Substitutions in a minibinder against a Eubacteriales PadR family transcriptional regulator

The binder covered a mostly helical surface of its target, a PadR family transcriptional regulator from Eubacteriales. On this surface, nonpolar leucine, isoleucine, methionine and valine side chains lay alongside serines and positively charged lysine and arginine residues.

Target sequence: MANRSNFYKLEMLILSILKKEDCYGYQITKSIKERSKGVISVGDGTMYNILYKMMDEGFVSSYDKIVGRKVRVYYHLEESGRKYLDEL

Starting sequence of the 92-residue minibinder: SDEEAARRNKATLREFLDIIKELIKQLRKLLKDPKLPKDKRKEAREILAELIKYHETKKEVIAEEEDHIMLGAVVSRTRAIIQDVREFLAAN

Predicted starting complex, target first:
């Protein structure tokens, strides 16, 4: 029960972060940890599982972006995801 | 409104500050019990250290965070922590 409730909140939280700007994965986990002052900490595997589920649902998309010498995968909130977040 | 939801979440976190202060007192009292088993004493010390940290971090979150979704997530996590500590204290 607590895990399901926690998973739901993490989905909302990730969407709210992407609502402000497109992010790559580390930016998402860093934002959650820093803004919650460590009370919320999300493992990379858990975060990516949630992202991939939301991509399957059409709420989030991804694209490659070259940042300096690195290729990073950025995530973008789609309109359907924005509507979903607003209904929650 | 989003602003009202944020204010409500901050009010809930302030209530949690008082609850956490009480739980800290109860843990300190438990740690003074000479009959508390070694493994439970170690667990109680770890919980106490974590609660002190949560108390300070919640003060910072209340002061700095304005997003009701982030505040709501912190409320949810803190409620779960409080419940876990209450269960530990009830068992010991």
């Amino acid at each position: 029960m607590a895990n399901r409730s926690n998973f739901y909140k993490l989905e909302m939280l990730i969407l709210s972060i992407l609502k402000k700007e497109d992010c790559y994965g580390y930016q998402i986990t860093k934002s959650i940890k820093e803004r919650s002052k460590g009370v919320i900490s999300v493992g990379d595997g858990t975060m990516y599982n949630i992202l991939y589920k939301m991509m399957d649902e059409g709420f989030v998309s991804s694209y490659d972006k070259i940042v300096g010498r690195k290729v990073r995968v950025y995530y973008h909130l789609e309109e359907s995801g924005r509507k979903y977040l607003d209904e929650l | 409104s989003d602003e009202e939801a944020a204010r409500r979440n901050k009010a809930t976190l302030r209530e949690f500050l008082d609850i956490i202060k009480e739980l800290i007192k109860q843990l300190r009292k438990l740690l003074k019990d000479p009959k508390l088993p070694k493994d439970k004493r170690k667990e109680a010390r770890e919980i106490l250290a974590e609660l002190i940290k949560y108390h300070e971090t919640k003060k910072e979150v209340i002061a700095e965070e304005e997003d009701h979704i982030m505040l709501g997530a912190v409320v949810s996590r803190t409620r779960a922590i409080i419940q876990d500590v209450r269960e530990f204290l009830a068992a010991n």

All structures were generated by modelling, and the effects on binding were predicted from them rather than measured.

In the starting design, helix 2 of the binder ran past a target loop, with binder T57, E60, V61 and E64 gathered around target K37 and binder Y54 against target V39. In the binder loop that followed, E65 and D67 formed salt bridges with target R35. Binder helix 3 placed I69 and M70 near target L13, V74 and R77 against target V39, and S76 against target K9. Each step altered the binder and was compared with the parent sequence, meaning the best design up to that point.

Step 1. The substitution A to V at position 73, in helix 3, was predicted to be harmful and was not kept. The alanine had only grazed target L13 and I40. Valine rested against both, but binder I69 lost contact with target S16. The branched side chain may have propped the helix away from its earlier position, so that closer packing at one site came at the expense of another.

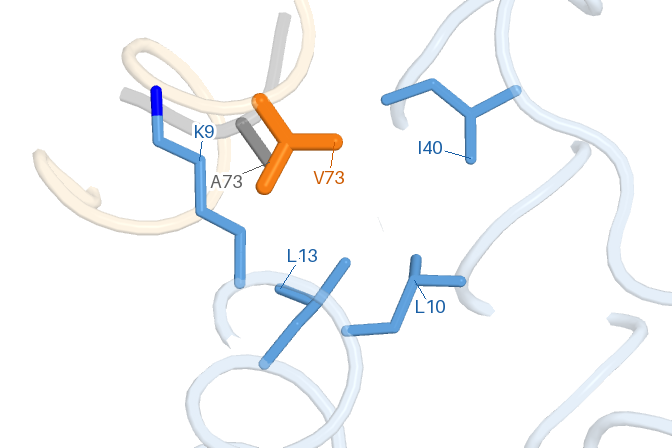
A to V at position 73 with target K9, L10, L13 and I40, showing the old side chain in gray, the new one in orange and target residues in blue. In every panel, a dashed line is a polar contact in that particular model; a bond that most other predictions lack is treated as absent in the text.

Step 2. D to A at position 67, in the loop between helices 2 and 3, was predicted to be very harmful. Alanine removed the carboxylate that had paired with target R35, and the variant could not be placed reliably on the target. This suggested that the salt bridge helped to anchor the binder, although aspartate may also have supported the shape of the loop.

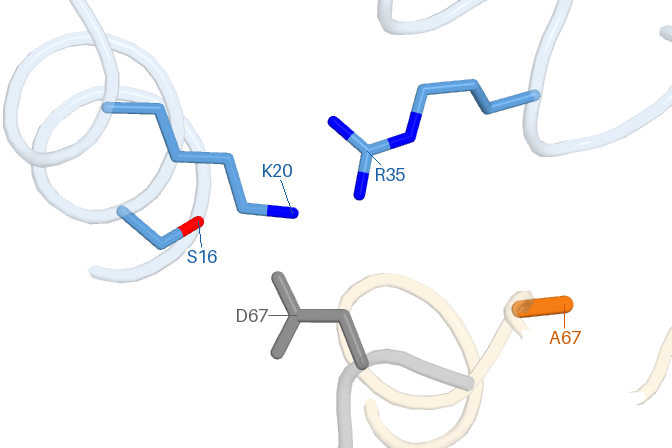
D to A at position 67, overlaid on the parent's pose, with target S16, K20 and R35.

Step 3. Changing S to D at position 76, in helix 3, was predicted to be harmless but no improvement, so the parent sequence stood. Aspartate kept the serine's contact with target K9 and added a salt bridge to it, while binder A73 settled against target L13. A new charge pair can yield little if its attraction only repays the cost of drawing both groups out of water, which may have been the case here.

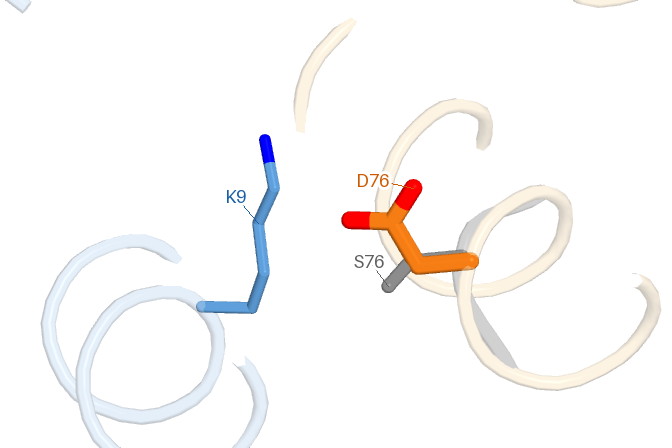
S to D at position 76, beside target K9.

Step 4. The prediction for M to W at position 70, in helix 3, was neutral, and methionine was retained. Like methionine, tryptophan lay against target L13 and R35, but it also reached target I17 and I32 and formed a hydrogen bond with target S16. Meanwhile, binder A73 gained contact with target L13, binder I69 lost target L13 and S16, and binder V74 lost target S36. The large ring apparently fitted, with its gains offset by its neighbors' losses.

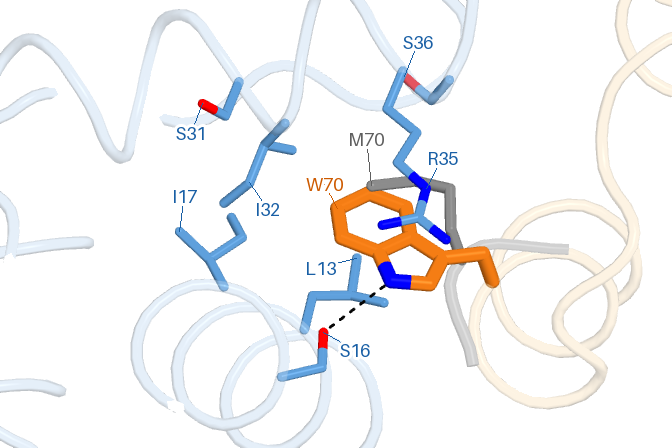
M to W at position 70, among target residues including L13, S16, I17, I32 and R35.

Step 5. I to V at position 69, also in helix 3, was predicted to be harmless, with no gain to carry forward. The shorter side chain still met target M12, L13 and S16 but no longer reached target L85, and binder A73 came to rest on target L13. The contact with L85 therefore appeared dispensable.

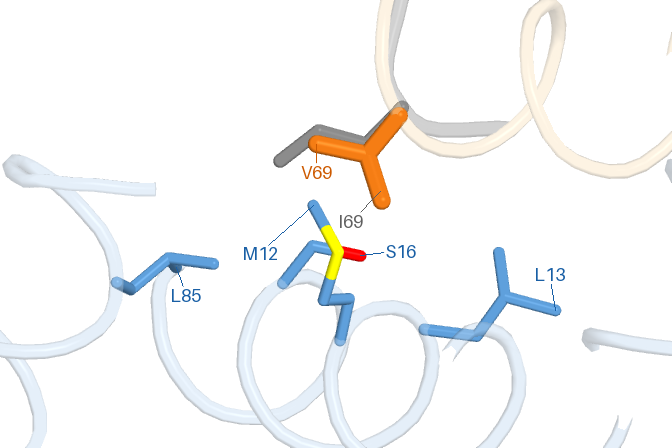
I to V at position 69, with target M12, L13, S16 and L85.

Step 6. Together, Y to L at position 54, A to I at position 73 and R to N at position 77 were predicted to be strongly harmful. In the parent sequence, Y54 in helix 2 and R77 in helix 3 both leaned on target V39, while A73 lay just within reach of target L13 and I40. The variant gave no dependable model of the complex. Crowding at position 73 would agree with step 1, but the effect could not be separated from the changes beside target V39.

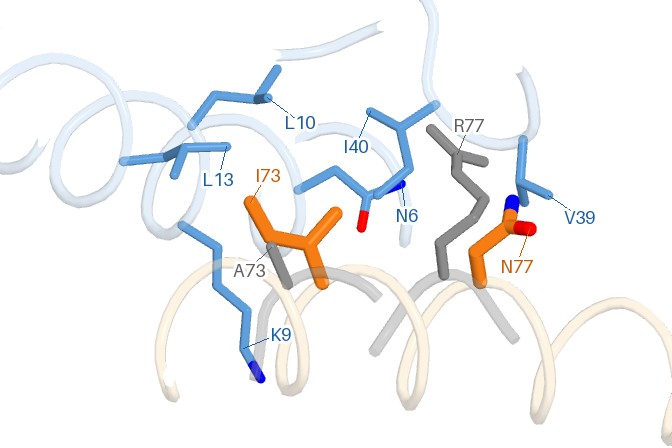
A to I at position 73 and R to N at position 77, with target residues including L13, V39 and I40.

Step 7. A very harmful effect was predicted for D to Y at position 67. Tyrosine put a bulky, neutral ring in place of the loop's charged partner for target R35, and no convincing binding arrangement emerged. Since small alanine had also fared badly, the loss of aspartate seemed a likelier cause than bulk alone.

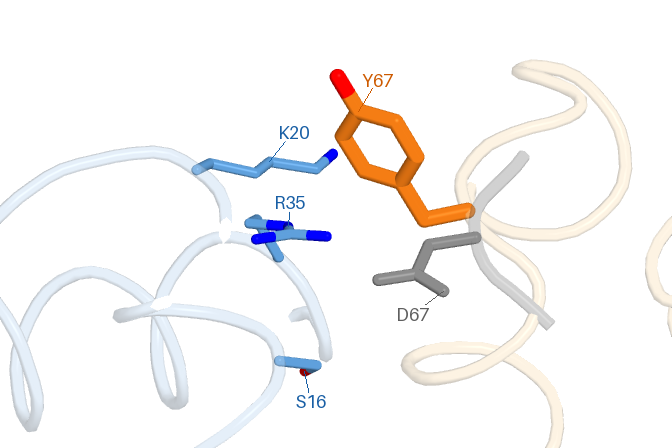
D to Y at position 67, superimposed on the parent's pose, near target S16, K20 and R35.

Step 8. The combination of E to Y at position 65, I to Y at position 69 and V to W at position 74 was predicted to be severely harmful. Binder E65 had paired with target R35, I69 had covered the patch around target M12 and L13, and V74 had touched target S36 and V39. The new contacts could not be established. Both the lost charge in the loop and crowding by aromatic rings on helix 3 were plausible causes, and this step did not distinguish them.

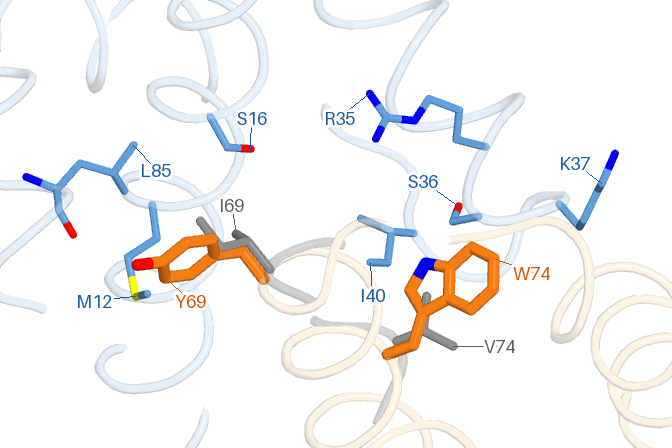
I to Y at position 69 and V to W at position 74, overlaid on the parent's pose, with target residues including M12, S16, S36 and I40.

Step 9. In helix 2, T to H at position 57 was predicted to make little difference and was not adopted. Histidine lay against target K37, as threonine had, and added a hydrogen bond to that residue's backbone. As in step 3, an extra polar interaction brought no clear benefit, perhaps because it replaced similar bonds to water.

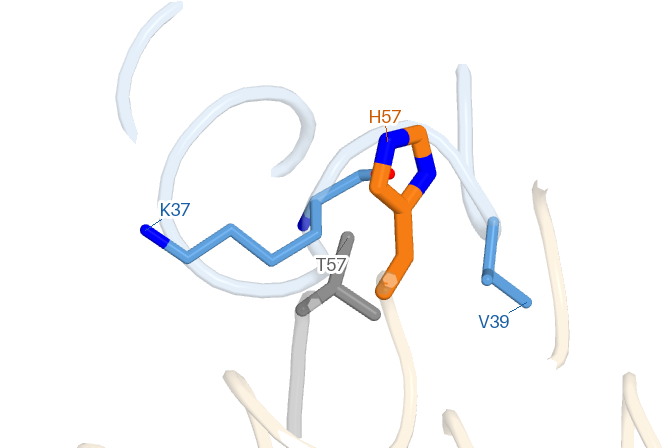
T to H at position 57, beside target K37 and V39.

Step 10. M to D at position 70, A to L at position 73 and R to L at position 77 were jointly predicted to be very harmful. These helix 3 positions had faced the target around L13, R35, V39 and I40, and the variant's placement was too uncertain to assign contacts. Aspartate may have been costly to bury beside nonpolar target L13, and leucine may have been too large for position 73. The replacement of binder R77 could also have contributed, so no single substitution could be blamed.

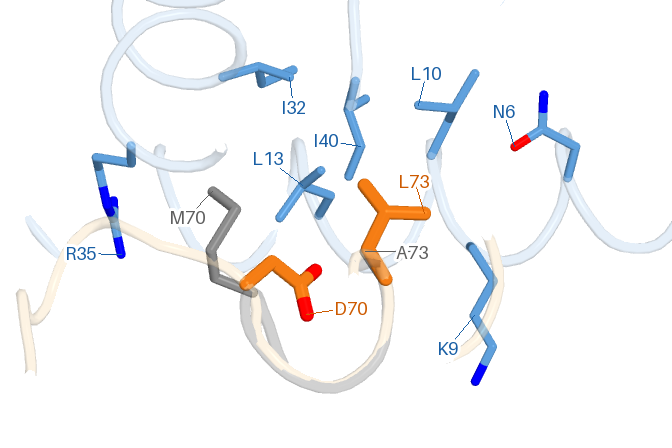
M to D at position 70 and A to L at position 73, laid onto the parent's pose, with target residues including L13, I32, R35 and I40.

Step 11. E to R at position 65, in the binder loop, was predicted to be highly harmful. Glutamate had formed a salt bridge with target R35, whereas arginine would bring a like charge to the same area. No reliable complex was obtained, so repulsion remained an inference, and the loss of glutamate alone might have been enough.

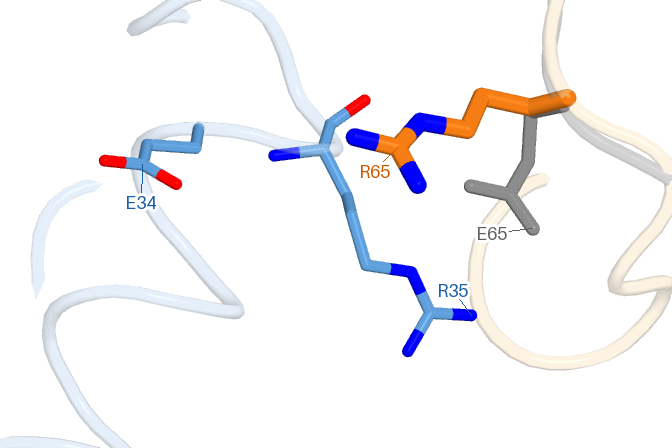
E to R at position 65, overlaid on the parent's pose, with target E34 and R35.

Step 12. For E to F at position 65, the predicted effect was very harmful. Phenylalanine could not supply the salt bridge to target R35, and the binder's position became uncertain. Aromatic rings can stack against arginine, but nothing suggested that such stacking replaced the charge pair here.

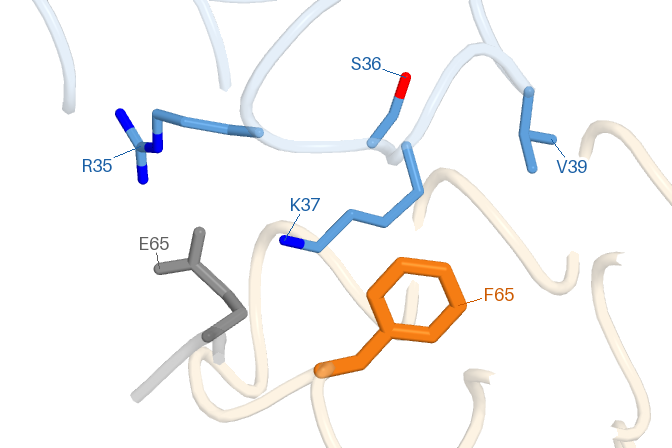
E to F at position 65, with target R35, S36, K37 and V39.

Step 13. The substitution E to N at position 65 was predicted to be strongly harmful. Asparagine is polar but shorter than glutamate and uncharged, and it gave no trustworthy model of binding. With basic, aromatic and neutral polar replacements all disfavored, the simplest reading was that position 65 needed a negative charge within reach of target R35.

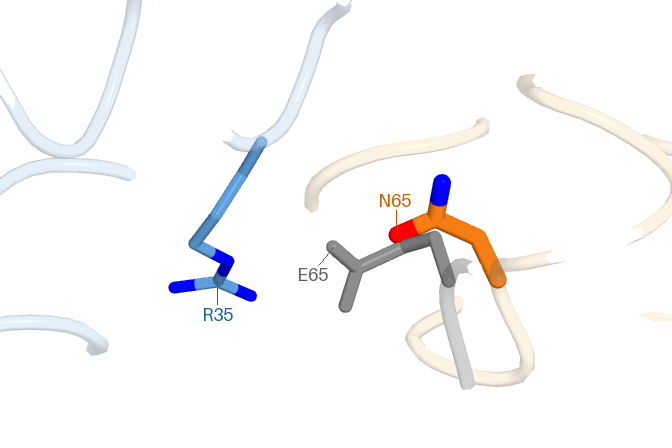
E to N at position 65, beside target R35.

Step 14. D to E at position 67 was predicted to be very harmful. Glutamate preserved the charge that had paired with target R35 and added only a methylene group, yet the variant found no well-defined position on the target. Charge alone was thus insufficient. The reach of aspartate, or its influence on the loop conformation, probably mattered as well.

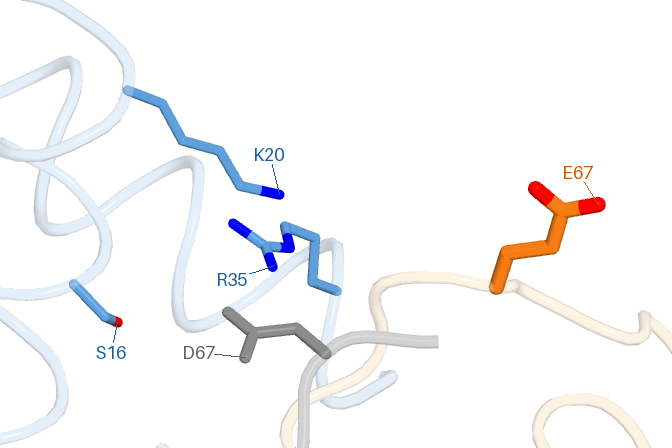
D to E at position 67, superimposed on the parent's pose, with target S16, K20 and R35.

Step 15. K to V at position 58, in helix 2, was predicted to be helpful, and the variant became the parent sequence. Neither lysine nor valine made consistent contact with the target. Elsewhere, binder M70 gained contact with target S36 as binder V74 lost it, and binder A73 settled against target I40. These shifts did not clearly explain the result. An indirect effect was possible, through altered packing of the binder's helices or less positive charge near a basic target surface.

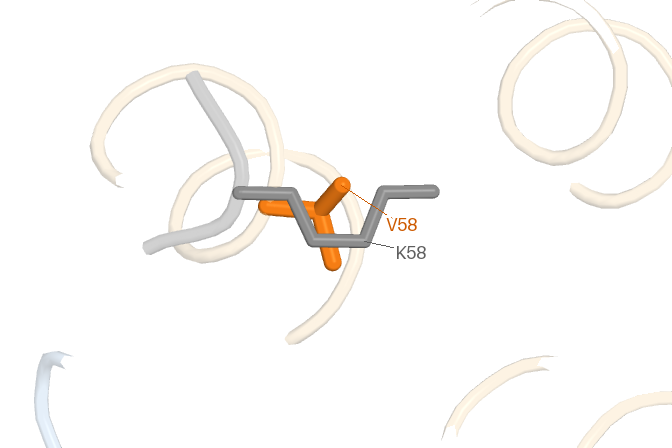
K to V at position 58, with no target residue close enough to be drawn.

Step 16. A helpful effect was predicted for T to A at position 57, which was carried forward with V58. Alanine maintained the contact with target K37, while binder V74 regained target S36 and binder A73 drew back from target I40. Alanine favors helices more than threonine or histidine does, so it may have steadied helix 2 while preserving the packing needed there.

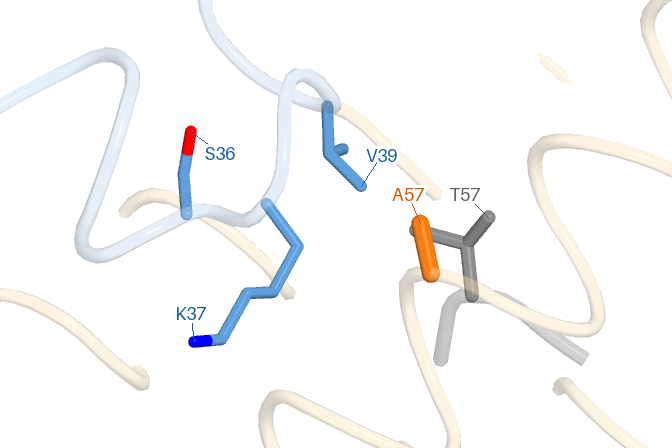
T to A at position 57, with target S36, K37 and V39.

Step 17. Made in the parent sequence carrying A57 and V58, D to L at position 67 was predicted to be severely harmful. Leucine branches much as aspartate does but has no charge to offer target R35, and the complex could not be modelled with confidence. The changes in helix 2 had apparently not relieved the dependence on binder D67, which was retained.

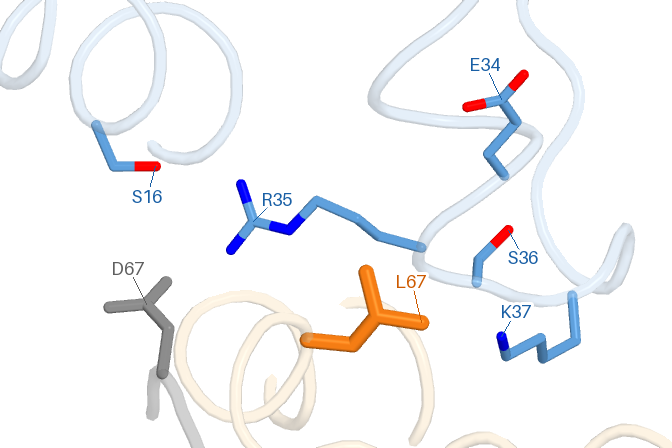
D to L at position 67, overlaid on the parent's pose, with target residues including S16, E34 and R35.

Step 18. Y to S at position 54, M to W at position 70 and T to L at position 78 were together predicted to be helpful, and all three entered the parent sequence. In helix 2, serine gave up the tyrosine's contact with target V39. In helix 3, L78 only brushed target V39, as threonine had. W70 kept the methionine's contacts with target L13 and R35, extended to target I17 and I32, and formed a hydrogen bond with target S16. As in step 4, binder A73 gained target L13, binder I69 lost target L13 and S16, and binder V74 lost target S36. Tryptophan alone had been neutral in that earlier background, so the benefit could not be assigned to it. It may have come from position 54 or 78, or from a combination of substitutions, including those already in the parent.

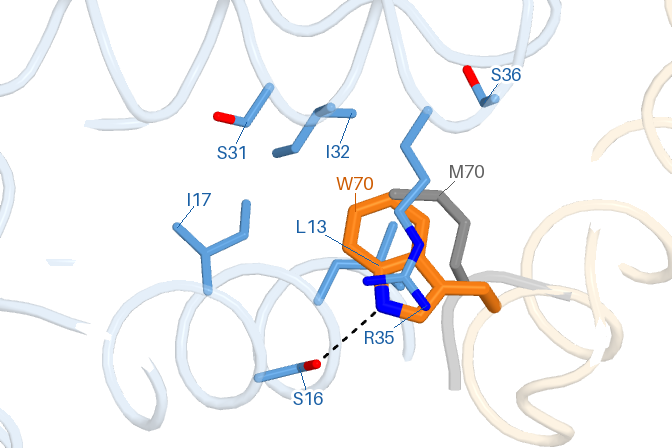
M to W at position 70, with target residues including L13, S16, I17, I32 and R35.

Step 19. W to Q at position 70 was predicted to be very harmful, and tryptophan stayed. Glutamine could in principle have formed a hydrogen bond with target S16, but it lacked the broad ring that had covered target L13, I17, I32 and R35, and no reliable placement was found. Since methionine had also served at this position, nonpolar bulk seemed more important than the hydrogen bond.

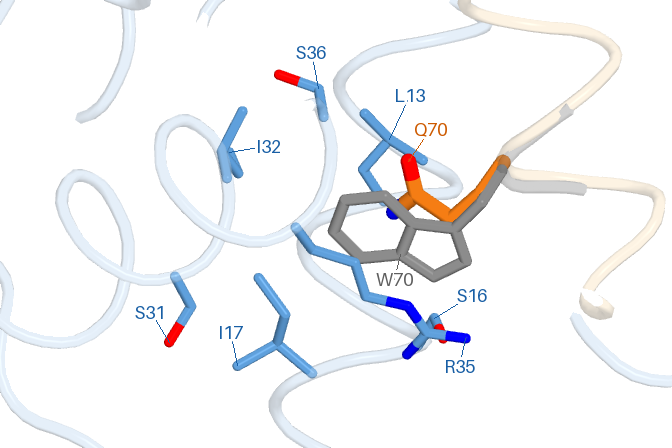
W to Q at position 70, laid onto the parent's pose, with target residues including L13, S16, I17, I32 and R35.

The best design overall was the variant from step 18, which differed from the start by S54, A57, V58, W70 and L78. Its predicted binding ranked far above that of the starting design, and its interface was modelled with confidence.

Final sequence: SDEEAARRNKATLREFLDIIKELIKQLRKLLKDPKLPKDKRKEAREILAELIKSHEAVKEVIAEEEDHIWLGAVVSRLRAIIQDVREFLAAN

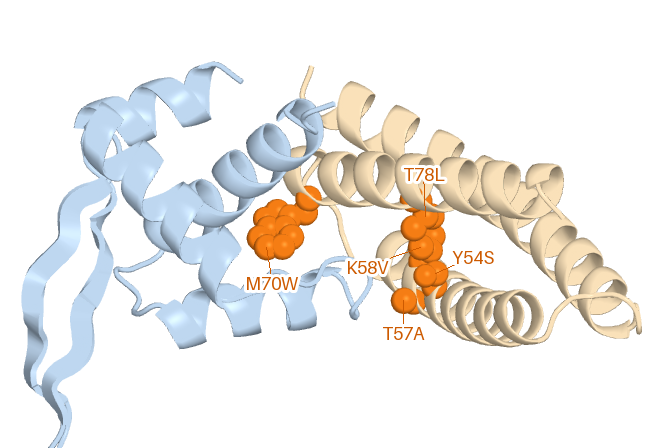
The whole final complex, with the target in pale blue, the binder in pale orange and the side chains that differ from the start as orange spheres.

The predictions favored a binder that met the target's basic residues with acidic side chains and covered the adjoining nonpolar patch. The clearest preference was for glutamate at binder position 65 and aspartate at position 67, both paired with target R35. Every replacement tried at either position was strongly disfavored, even glutamate at 67. Binder position 70 called for a large, mainly nonpolar side chain, either methionine against target L13 and R35 or tryptophan reaching on to target I17 and I32. In the final model, binder A57, E60, V61 and E64 surrounded target K37, with E64 forming a salt bridge, although only position 57 was varied in this group. Alanine there and valine at 58 were each favored individually, whereas S54 and L78 were supported only in combination with W70.

Along helix 3, the predictions allowed isoleucine or valine at binder position 69, near target M12, and serine or aspartate at 76, beside target K9. They favored keeping position 73 small, with alanine against target L13. Binder R77 lay against target V39 and I40 in the final model, but its own contribution was never isolated. On this computed evidence, the changes to avoid were disturbing the acidic loop residues, enlarging position 73 and placing a smaller polar side chain at position 70.